# Swapping side chains in a nanobody against a YlbF family regulator

The surface covered by the nanobody was helical, rich in glutamine and methionine, and interspersed with other hydrophobic and charged side chains. It belonged to a YlbF family regulator from Halarsenatibacteraceae. All structures and binding effects described here were computed, not measured.

Target sequence: MALIEKAEALADEIVESSEFKEMKRAEKNITEDDEAKELMEEFQSAQQRVQMAQMNGQSLGQDQQKEIQNLQAKMQSNPKISDFIEAQQNFSKVMETVNQTISEAIENSEAGSIITE

Starting nanobody: QVQLQESGGGLVQAGGSLRLSCAVSGISFSFHQNYWYRQAPGKQRELVAIIDKKGKGQYADSAKGRFTISRDNTKNTVYLQMDNLKPEDTAVYYCNAQDYFKDYWGQGTQVTVSS

Structure prediction before any mutation:
């Protein structure tokens, strides 16, 4: 089996995982809910204004800082956005396990038998 | 949890080019923004480039016209093409991803530009 074929099989398993499917379902739930969608867009616009100000050498005003904090609080209380954040964390754990398994295999090969059983 | 892995740094002569890569895993590529930062010795970390989810890049004045940020959604990878490099571009370059509540950082890749 070619290395690429194994990587494709792993990718197939990842996208079939419940964690990935729940993350994609939670994303869809946000895009189909006008309130959640508007809140996400409002936050993303505020973040972009912050980043543009930083690139232009400007500091944030207190009103801009309060706007970001208020939007974060609203997003944490929105059940669809909250569900997405949790689903993404769960999927992130899946990817961490995959990456760690690969990294440990490579390290064991490079380190020989010095440390691991 | 979220993994950002930078690569592509190295030593290059002034006027040369490098392409940095950042592989991103463990978060939705649809709902986060990506950034490249750099930090020279003894200086504060500074924002170099931003790419939004639609692929539009924005650049600091020091990078404008010389650097190009891009992303390949099929590979979950963000790139920084750096052309016409100058000694003042010498720094550790960091990939950053930002979602609603958290920043995620890579370990950095060293870029050294000799005169």
């Amino acid at each position: 089996m070619a290395l690429i074929e194994k990587a494709e099989a792993l990718a197939d398993e990842i996208v079939e995982s419940s964690e990935f499917k729940e993350m994609k379902r939670a994303e869809k739930n946000i895009t189909e809910d006008d309130e959640a969608k508007e809140l996400m867009e409002e936050f993303q616009s505020a973040q972009q204004r912050v980043q543009m100000a930083q690139m232009n050498g400007q500091s944030l005003g207190q009103d801009q800082q309060k706007e970001i904090q208020n939007l974060q609080a609203k997003m944490q209380s929105n059940p669809k956005i909250s569900d997405f954040i949790e689903a993404q964390q769960n999927f992130s754990k899946v990817m961490e396990t995959v990456n760690q398994t690969i990294s440990e295999a490579i390290e064991n090969s490079e380190a020989g038998s010095i440390i691991t059983e | 949890q979220v993994q950002l892995q930078e690569s592509g740094g190295g030593l290059v002569q002034a006027g040369g080019s490098l392409r940095l890569s950042c592989a991103v895993s463990g978060i939705s590529f649809s709902f986060h923004q990506n950034y490249w930062y750099r930090q020279a010795p003894g200086k504060q970390r500074e924002l170099v480039a931003i790419i939004d989810k639609k692929g539009k890049g924005q650049y600091a004045d020091s990078a404008k016209g010389r650097f190009t940020i891009s992303r390949d959604n099929t590979k979950n990878t963000v790139y920084l093409q750096m052309d016409n490099l100058k000694p003042e571009d010498t720094a550790v370059y960091y990939c950053n991803a930002q979602d609603y509540f958290k920043d995620y950082w890579g370990q950095g890749t060293q870029v050294t530009v000799s005169s």

Residues are numbered sequentially along each chain, not by an antibody scheme. Every swap was made in the binder, and each candidate was built on and compared with the baseline, the best design up to that point.

## Q98->Y

Q98, in CDR3, lay against target Q47. With tyrosine there, the interface was predicted to bind no differently, and the baseline stood. The ring kept that contact and reached target F43, while binder Q33 also met Q47, but the added packing brought no evident benefit.

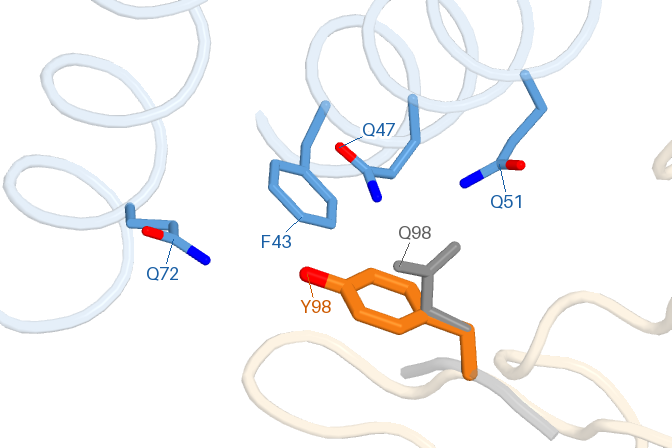
Q98->Y beside target F43, Q47, Q51 and Q72, with the old side chain gray, the new one orange and target residues blue. The close-ups each come from a single predicted structure, whose polar contacts are dashed; the text follows the consensus of the predictions, so the two can differ.

## S30->G, D99->Y and Y100->W

S30 in CDR1 grazed target E27. In CDR3, D99 hydrogen-bonded to target Q88, while Y100 packed against M40, F43, M75 and I85 and bonded through its backbone to Q72. According to the model, the swaps likely diminished binding, and they were dropped. The candidate could not be placed reliably. Two enlarged neighbors may have crowded the interface, or glycine may have loosened CDR1.

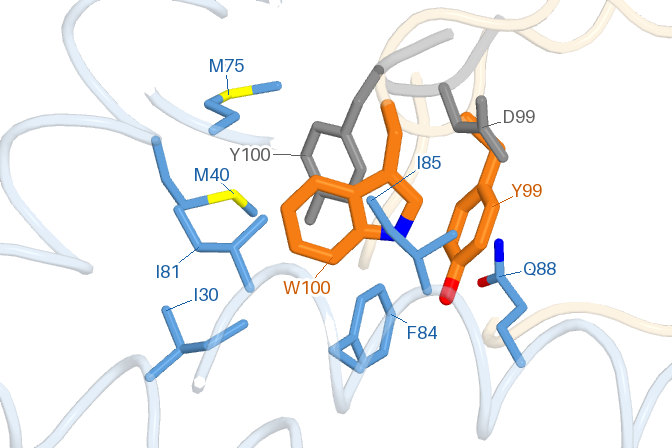
Y100->W and D99->Y, overlaid on the baseline's pose, near target M40, M75, F84, I85 and Q88.

## I27->W and F31->A

In CDR1, I27 rested on target Q88, and F31 on target E27, I30, M40 and F84. The pair was predicted to disfavor binding and was discarded. No dependable pose emerged. Alanine plausibly left a gap where the ring had covered hydrophobic surface, although the bulky tryptophan could also have been responsible.

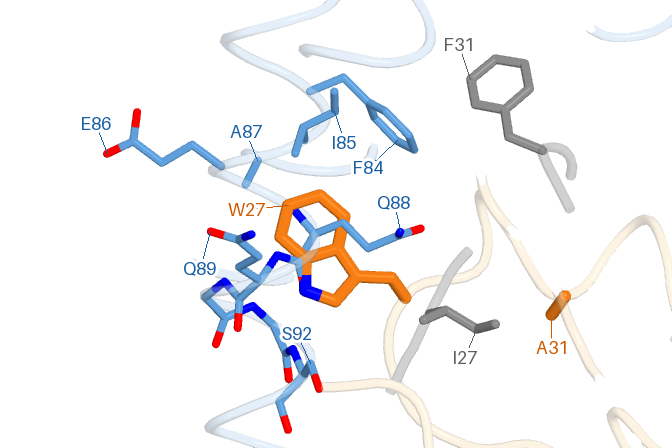
F31->A and I27->W, overlaid on the baseline's pose, along the target stretch from F84 to S92.

## K53->N and D99->F

K53 in CDR2 only brushed target Q44, and D99 held its hydrogen bond to target Q88. For this binder, the swaps were predicted to help binding, and both entered the baseline. N53 hydrogen-bonded to Q44, while F99 packed against target F84, I85 and Q88. A ring probably suited those hydrophobic neighbors better than a carboxylate, which is costly to strip of water, but its share of the gain was not isolated.

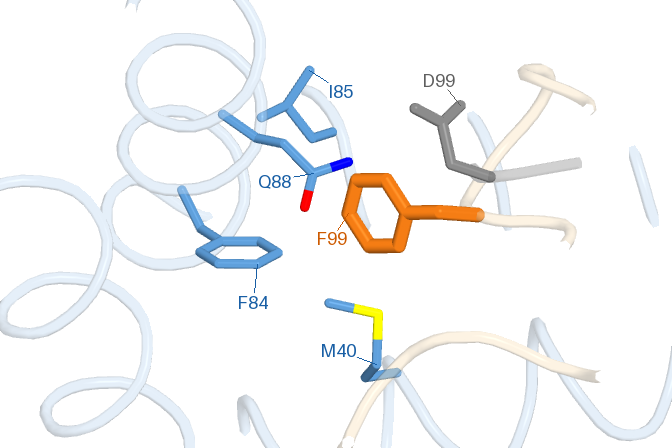
D99->F among target M40, F84, I85 and Q88.

## Q98->R and Y100->F

Q98 now lightly touched target Q47 and Q51. Y100 packed on target F43, Q72, M75 and I85, with hydrogen bonds to Q76 and, through its backbone, Q47. Per the model, the pair probably impaired recognition, so the baseline was retained. R98 lay against Q47 and Q51. F100 lost the Q76 bond and shifted toward target M40, I81 and F84, while binder F99 left I85. One possible cost was placing arginine's charge among uncharged partners.

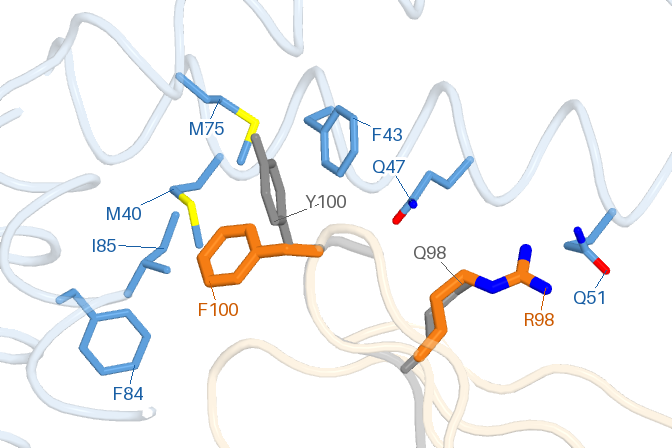
Y100->F and Q98->R with target M40, F43, Q47, Q51, M75, F84 and I85.

## I27->Y and S28->Y

I27 made glancing contact with target M23 and Q88, while S28 hydrogen-bonded to target E27 and sat against F84. The double-tyrosine variant was predicted to bind far worse and was set aside. Its position on the target was uncertain. Serine's short polar side chain may have fitted a space too tight for a ring, though I27->Y was not tested separately.

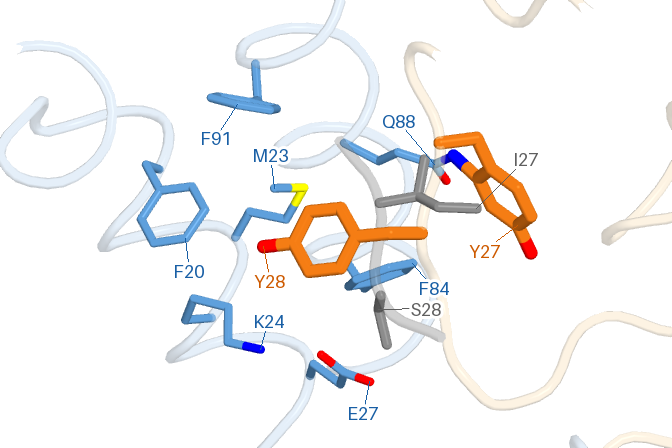
S28->Y and I27->Y near target M23, E27, F84 and Q88.

## H32->L and Y100->F

H32 in CDR1 skimmed target Q44 and Q88, and Y100 retained its packing and its bonds to target Q47 and Q76. The model indicated that these swaps likely had no effect on binding, leaving the baseline unchanged. L32 found no consistent partner, and F100 packed on target M40, M75, I81, F84 and I85. Hydrophobic contact may have offset the lost hydrogen bonds. This cast suspicion on R98 in the earlier pairing.

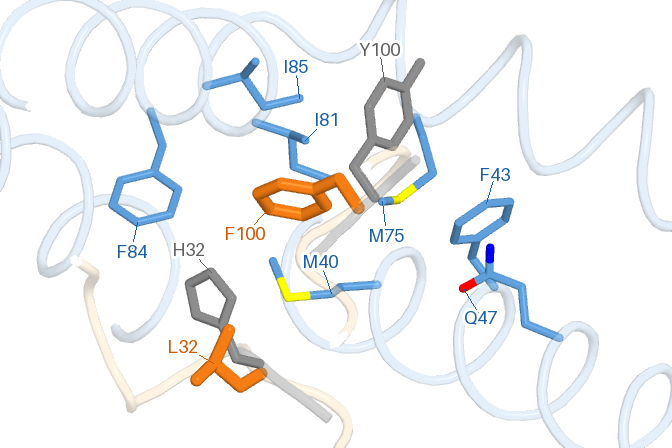
Y100->F and H32->L with target M40, F43, M75, I81, F84 and I85.

## D52->N and Q58->N

In CDR2, D52 barely reached target Q48, and Q58 lay on target M52. Together the swaps were predicted to favor binding, and they were carried forward. Both asparagines kept much the same contacts, but binder Q33 and the backbone of binder I51 newly engaged Q48. Removing a charge and shortening a side chain may have let the loops settle; the direct contacts did not explain the gain.

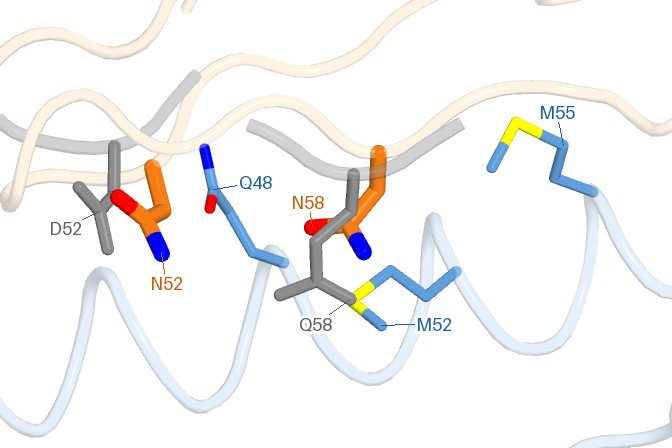
Q58->N and D52->N beside target Q48, M52 and M55.

## Q33->P and F99->L

Q33 in CDR1 packed on target Q44 and Q48 and hydrogen-bonded to Q47 and Q48. F99 covered target F84, I85 and Q88. In the prediction, the swaps greatly hindered binding, and neither was kept. No reliable arrangement was found. Proline could not reproduce glutamine's hydrogen bonds and may have distorted the backbone, while leucine's role remained unresolved.

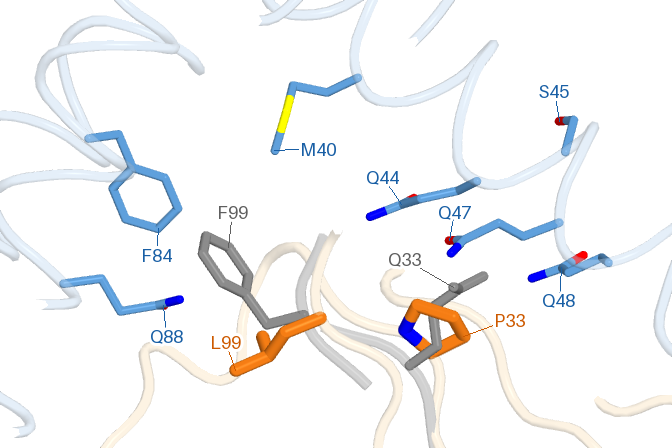
Q33->P and F99->L near target Q44, Q47, Q48, F84 and Q88.

## Q33->M and K54->R

Q33 was bonded to target Q47 and Q48, whereas K54 in CDR2 had no lasting partner. Per the model, this pair probably impaired recognition, and the baseline held. M33 packed on target Q44, Q47 and Q48 without hydrogen bonds, and R54 just reached target E41. Since methionine preserved the packing, the missing amide was the likelier cause.

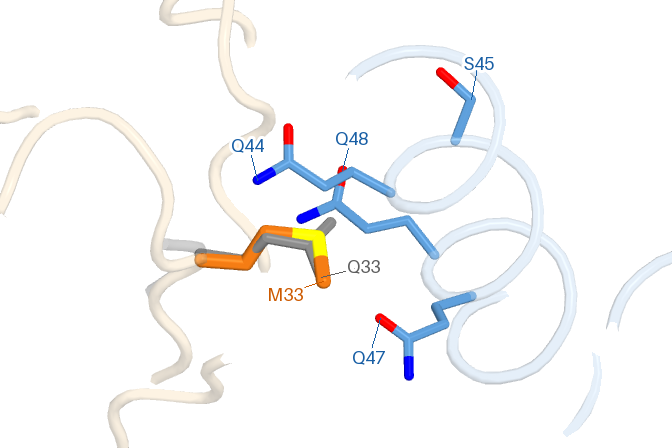
Q33->M against target Q44, S45, Q47 and Q48.

## I50->P, N52->E and F101->L

In CDR2, I50 packed against target Q48, Q51, M52 and M55, and N52 grazed Q48. F101 in CDR3 contacted target F43, I68 and Q72. The resulting interface was predicted to bind far worse, and the candidate was dropped. Neither P50 nor E52 held a steady contact, L101 kept only Q72, and binder Q33 lost its bond to target Q47. New framework contacts apparently could not replace the packing lost from both loops.

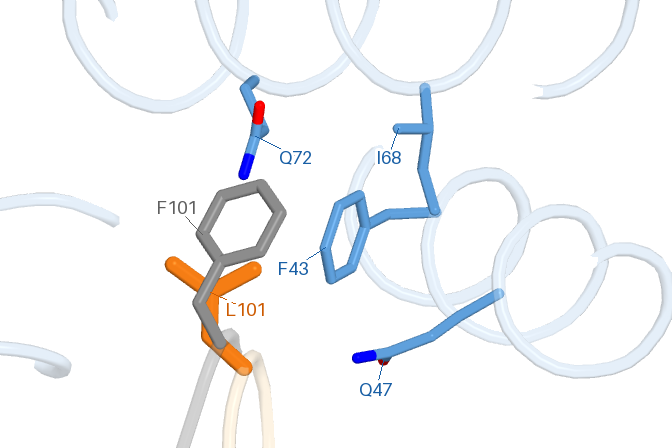
F101->L beside target F43, Q47, I68 and Q72.

## N52->L and N58->G

N52 lightly touched target Q48, and N58 rested on target M52. From what the model showed, the swaps likely left binding unchanged, and they were not adopted. L52 packed on Q48 and M52, G58 only skimmed target M52 and M55, and binder N53 gained bonds to target S45 and Q48. Packing gained at one position may have balanced that lost at the other.

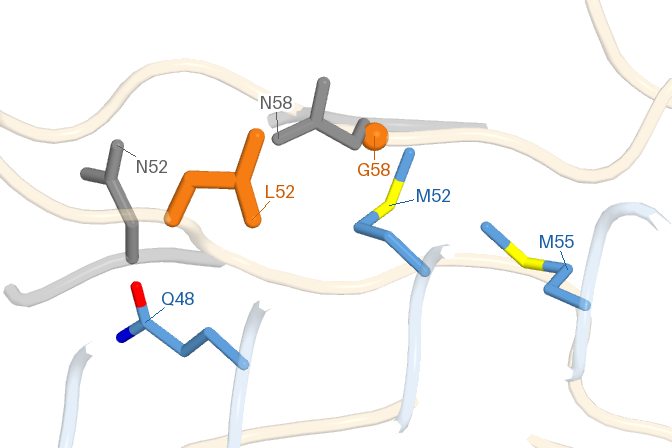
N52->L and N58->G near target Q48, M52 and M55.

## S30->G and N52->D

S30 now packed against and hydrogen-bonded to target E27, while N52 remained at the edge of target Q48. The pair was predicted to disfavor binding strongly and was discarded. The complex could not be modelled with confidence. Earlier baselines had accommodated D52, whereas both candidates carrying G30 lacked a reliable pose. This suggested, without proving, that serine's hydroxyl or its restraint on the loop mattered.

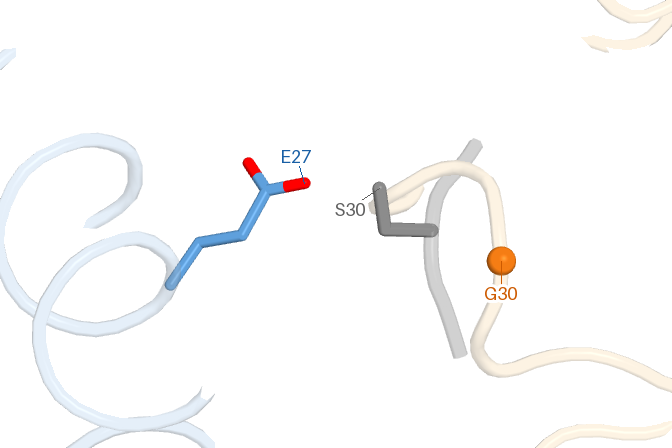
S30->G beside target E27.

## G26->H, Q33->E and F99->N

The backbone of G26 in CDR1 bonded to target Q88 and S92. Q33 engaged target Q44, Q47 and Q48, and F99 lay on F84, I85 and Q88. For this binder, the swaps were predicted to hinder binding severely, so the baseline stayed. No trustworthy pose resulted. Each offered a possible cause: histidine restricted the backbone, glutamate replaced a hydrogen-bond donor with a charge, and asparagine put a polar group against hydrophobic surface.

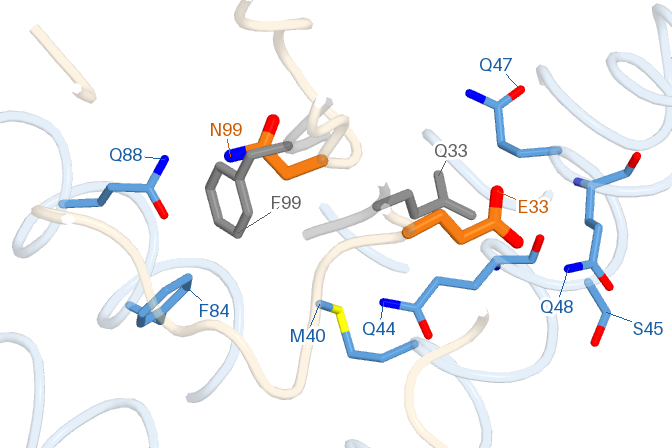
Q33->E and F99->N near target Q44, Q47, Q48, F84 and Q88.

## N53->F

N53 by now made only slight contact with target E41, Q44 and S45. Per the model, phenylalanine probably enhanced recognition, and it joined the baseline. F53 packed on target K37, M40, E41 and Q44 and bonded to Q44 through its backbone, while binder K54 gained a salt bridge to E41. This lone swap could be credited with the gain, probably because the ring covered methionine and the nonpolar stems of the surrounding polar side chains.

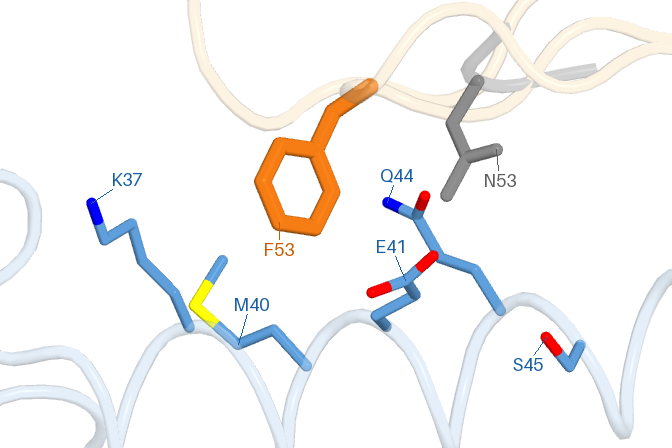
N53->F against target K37, M40, E41, Q44 and S45.

## H32->L, K54->R and Y100->F

H32 brushed target Q44 and Q88, and K54 was salt-bridged to target E41. Y100 packed on target F43, Q72, M75, Q76 and I85 and bonded to Q47, Q72 and Q76. This variant was predicted to bind better and became the baseline.

R54 kept the salt bridge despite the nearby positive charge of target K37, and L32 grazed Q44. F100 moved onto target M40, I81 and F84 while keeping I85, and binder F101 picked up M75. H32->L with Y100->F had been neutral before, and K54->R had been part of a losing pair, so the benefit may have depended on the combination or on F53 positioning CDR2.

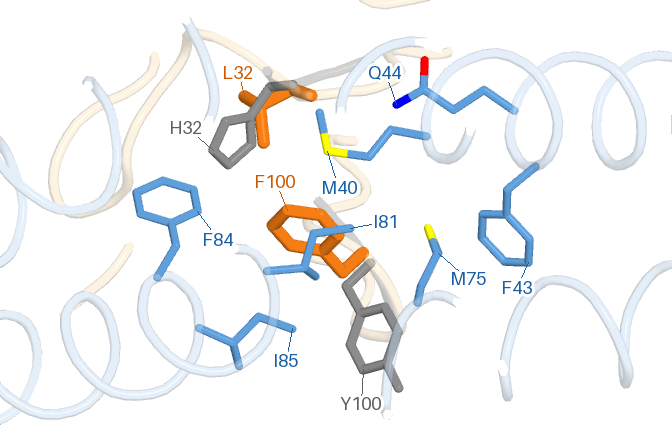
Y100->F and H32->L with target M40, F43, Q44, M75, I81, F84 and I85.

## G26->D and F53->Q

G26 bonded through its backbone to target Q88, while F53 covered target K37, M40 and E41 and made a backbone bond to Q44. The model indicated that the swaps likely diminished binding greatly, and they were dropped. D26 kept its backbone bond and touched target M95, but Q53 only grazed E41 and Q44. Losing the ring was the likelier cause, consistent with its earlier advantage over asparagine, though aspartate may have contributed.

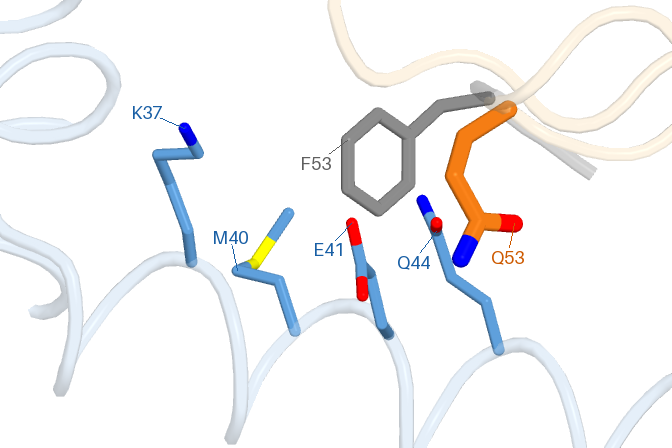
F53->Q beside target K37, M40, E41 and Q44.

## K56->R and F99->L

K56 in CDR2 made a backbone bond to target Q48, and F99 packed on target F84, I85 and Q88. The pair had a neutral predicted influence on binding, and the baseline was kept. R56 added a salt bridge to target E41, while L99 retained F84 and Q88 but lost I85. These changes may have cancelled. The tolerance of leucine here pointed to proline as the main problem when Q33->P accompanied F99->L.

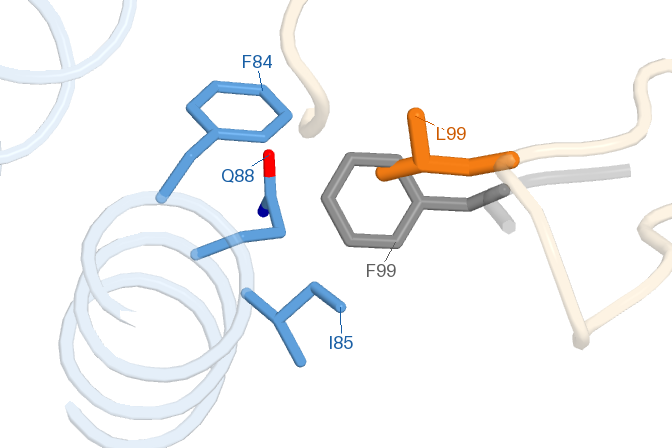
F99->L against target F84, I85 and Q88.

## The best design

The best design was the candidate that introduced H32->L, K54->R and Y100->F, and it also carried D52->N, K53->F (by way of asparagine), Q58->N and D99->F. It was predicted to bind far better than the starting nanobody, with a confidently modelled interface.

Final sequence: QVQLQESGGGLVQAGGSLRLSCAVSGISFSFLQNYWYRQAPGKQRELVAIINFRGKGNYADSAKGRFTISRDNTKNTVYLQMDNLKPEDTAVYYCNAQFFFKDYWGQGTQVTVSS

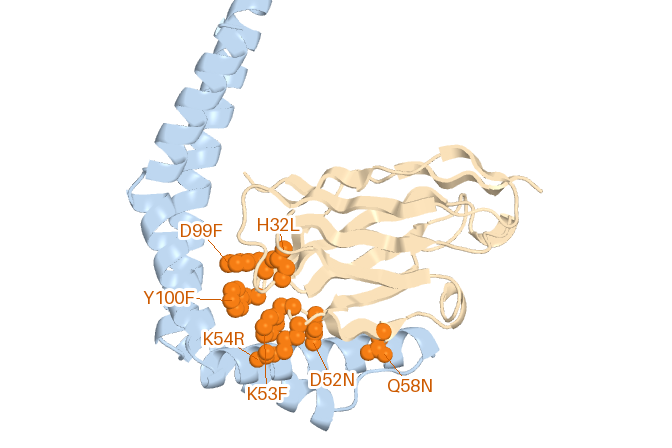
The final complex, with the target pale blue, the binder pale orange and side chains that differ from the start as orange spheres.

## What this target wants from a binder

The predictions favored hydrophobic rings over the target's nonpolar surface. Binder F31, F99 and F100 converged on target F84, while F101 covered target F43, M75 and I85. The clearest single gain came from binder F53, lying across target K37, M40 and E41. Leucine at binder position 99 and tyrosine at 100 were workable in some settings.

Around these rings, the predictions favored matched polar groups on the binder: small hydroxyls at 28 and 30 for target E27, glutamine at 33 for target Q47 and Q48, and a positive side chain at 54 for target E41. Binder I50 supplied aliphatic packing on target Q48, Q51 and M52, with uncharged residues preferred at binder position 52.

The changes to avoid, mostly inferred from combined swaps, were replacing binder Q33, removing the rings at 31 or 53, glycine at 30, proline at 50, acids at 52 and large aromatics at 27 or 28. Extra contact alone, as with Q98->Y, did not ensure better predicted binding.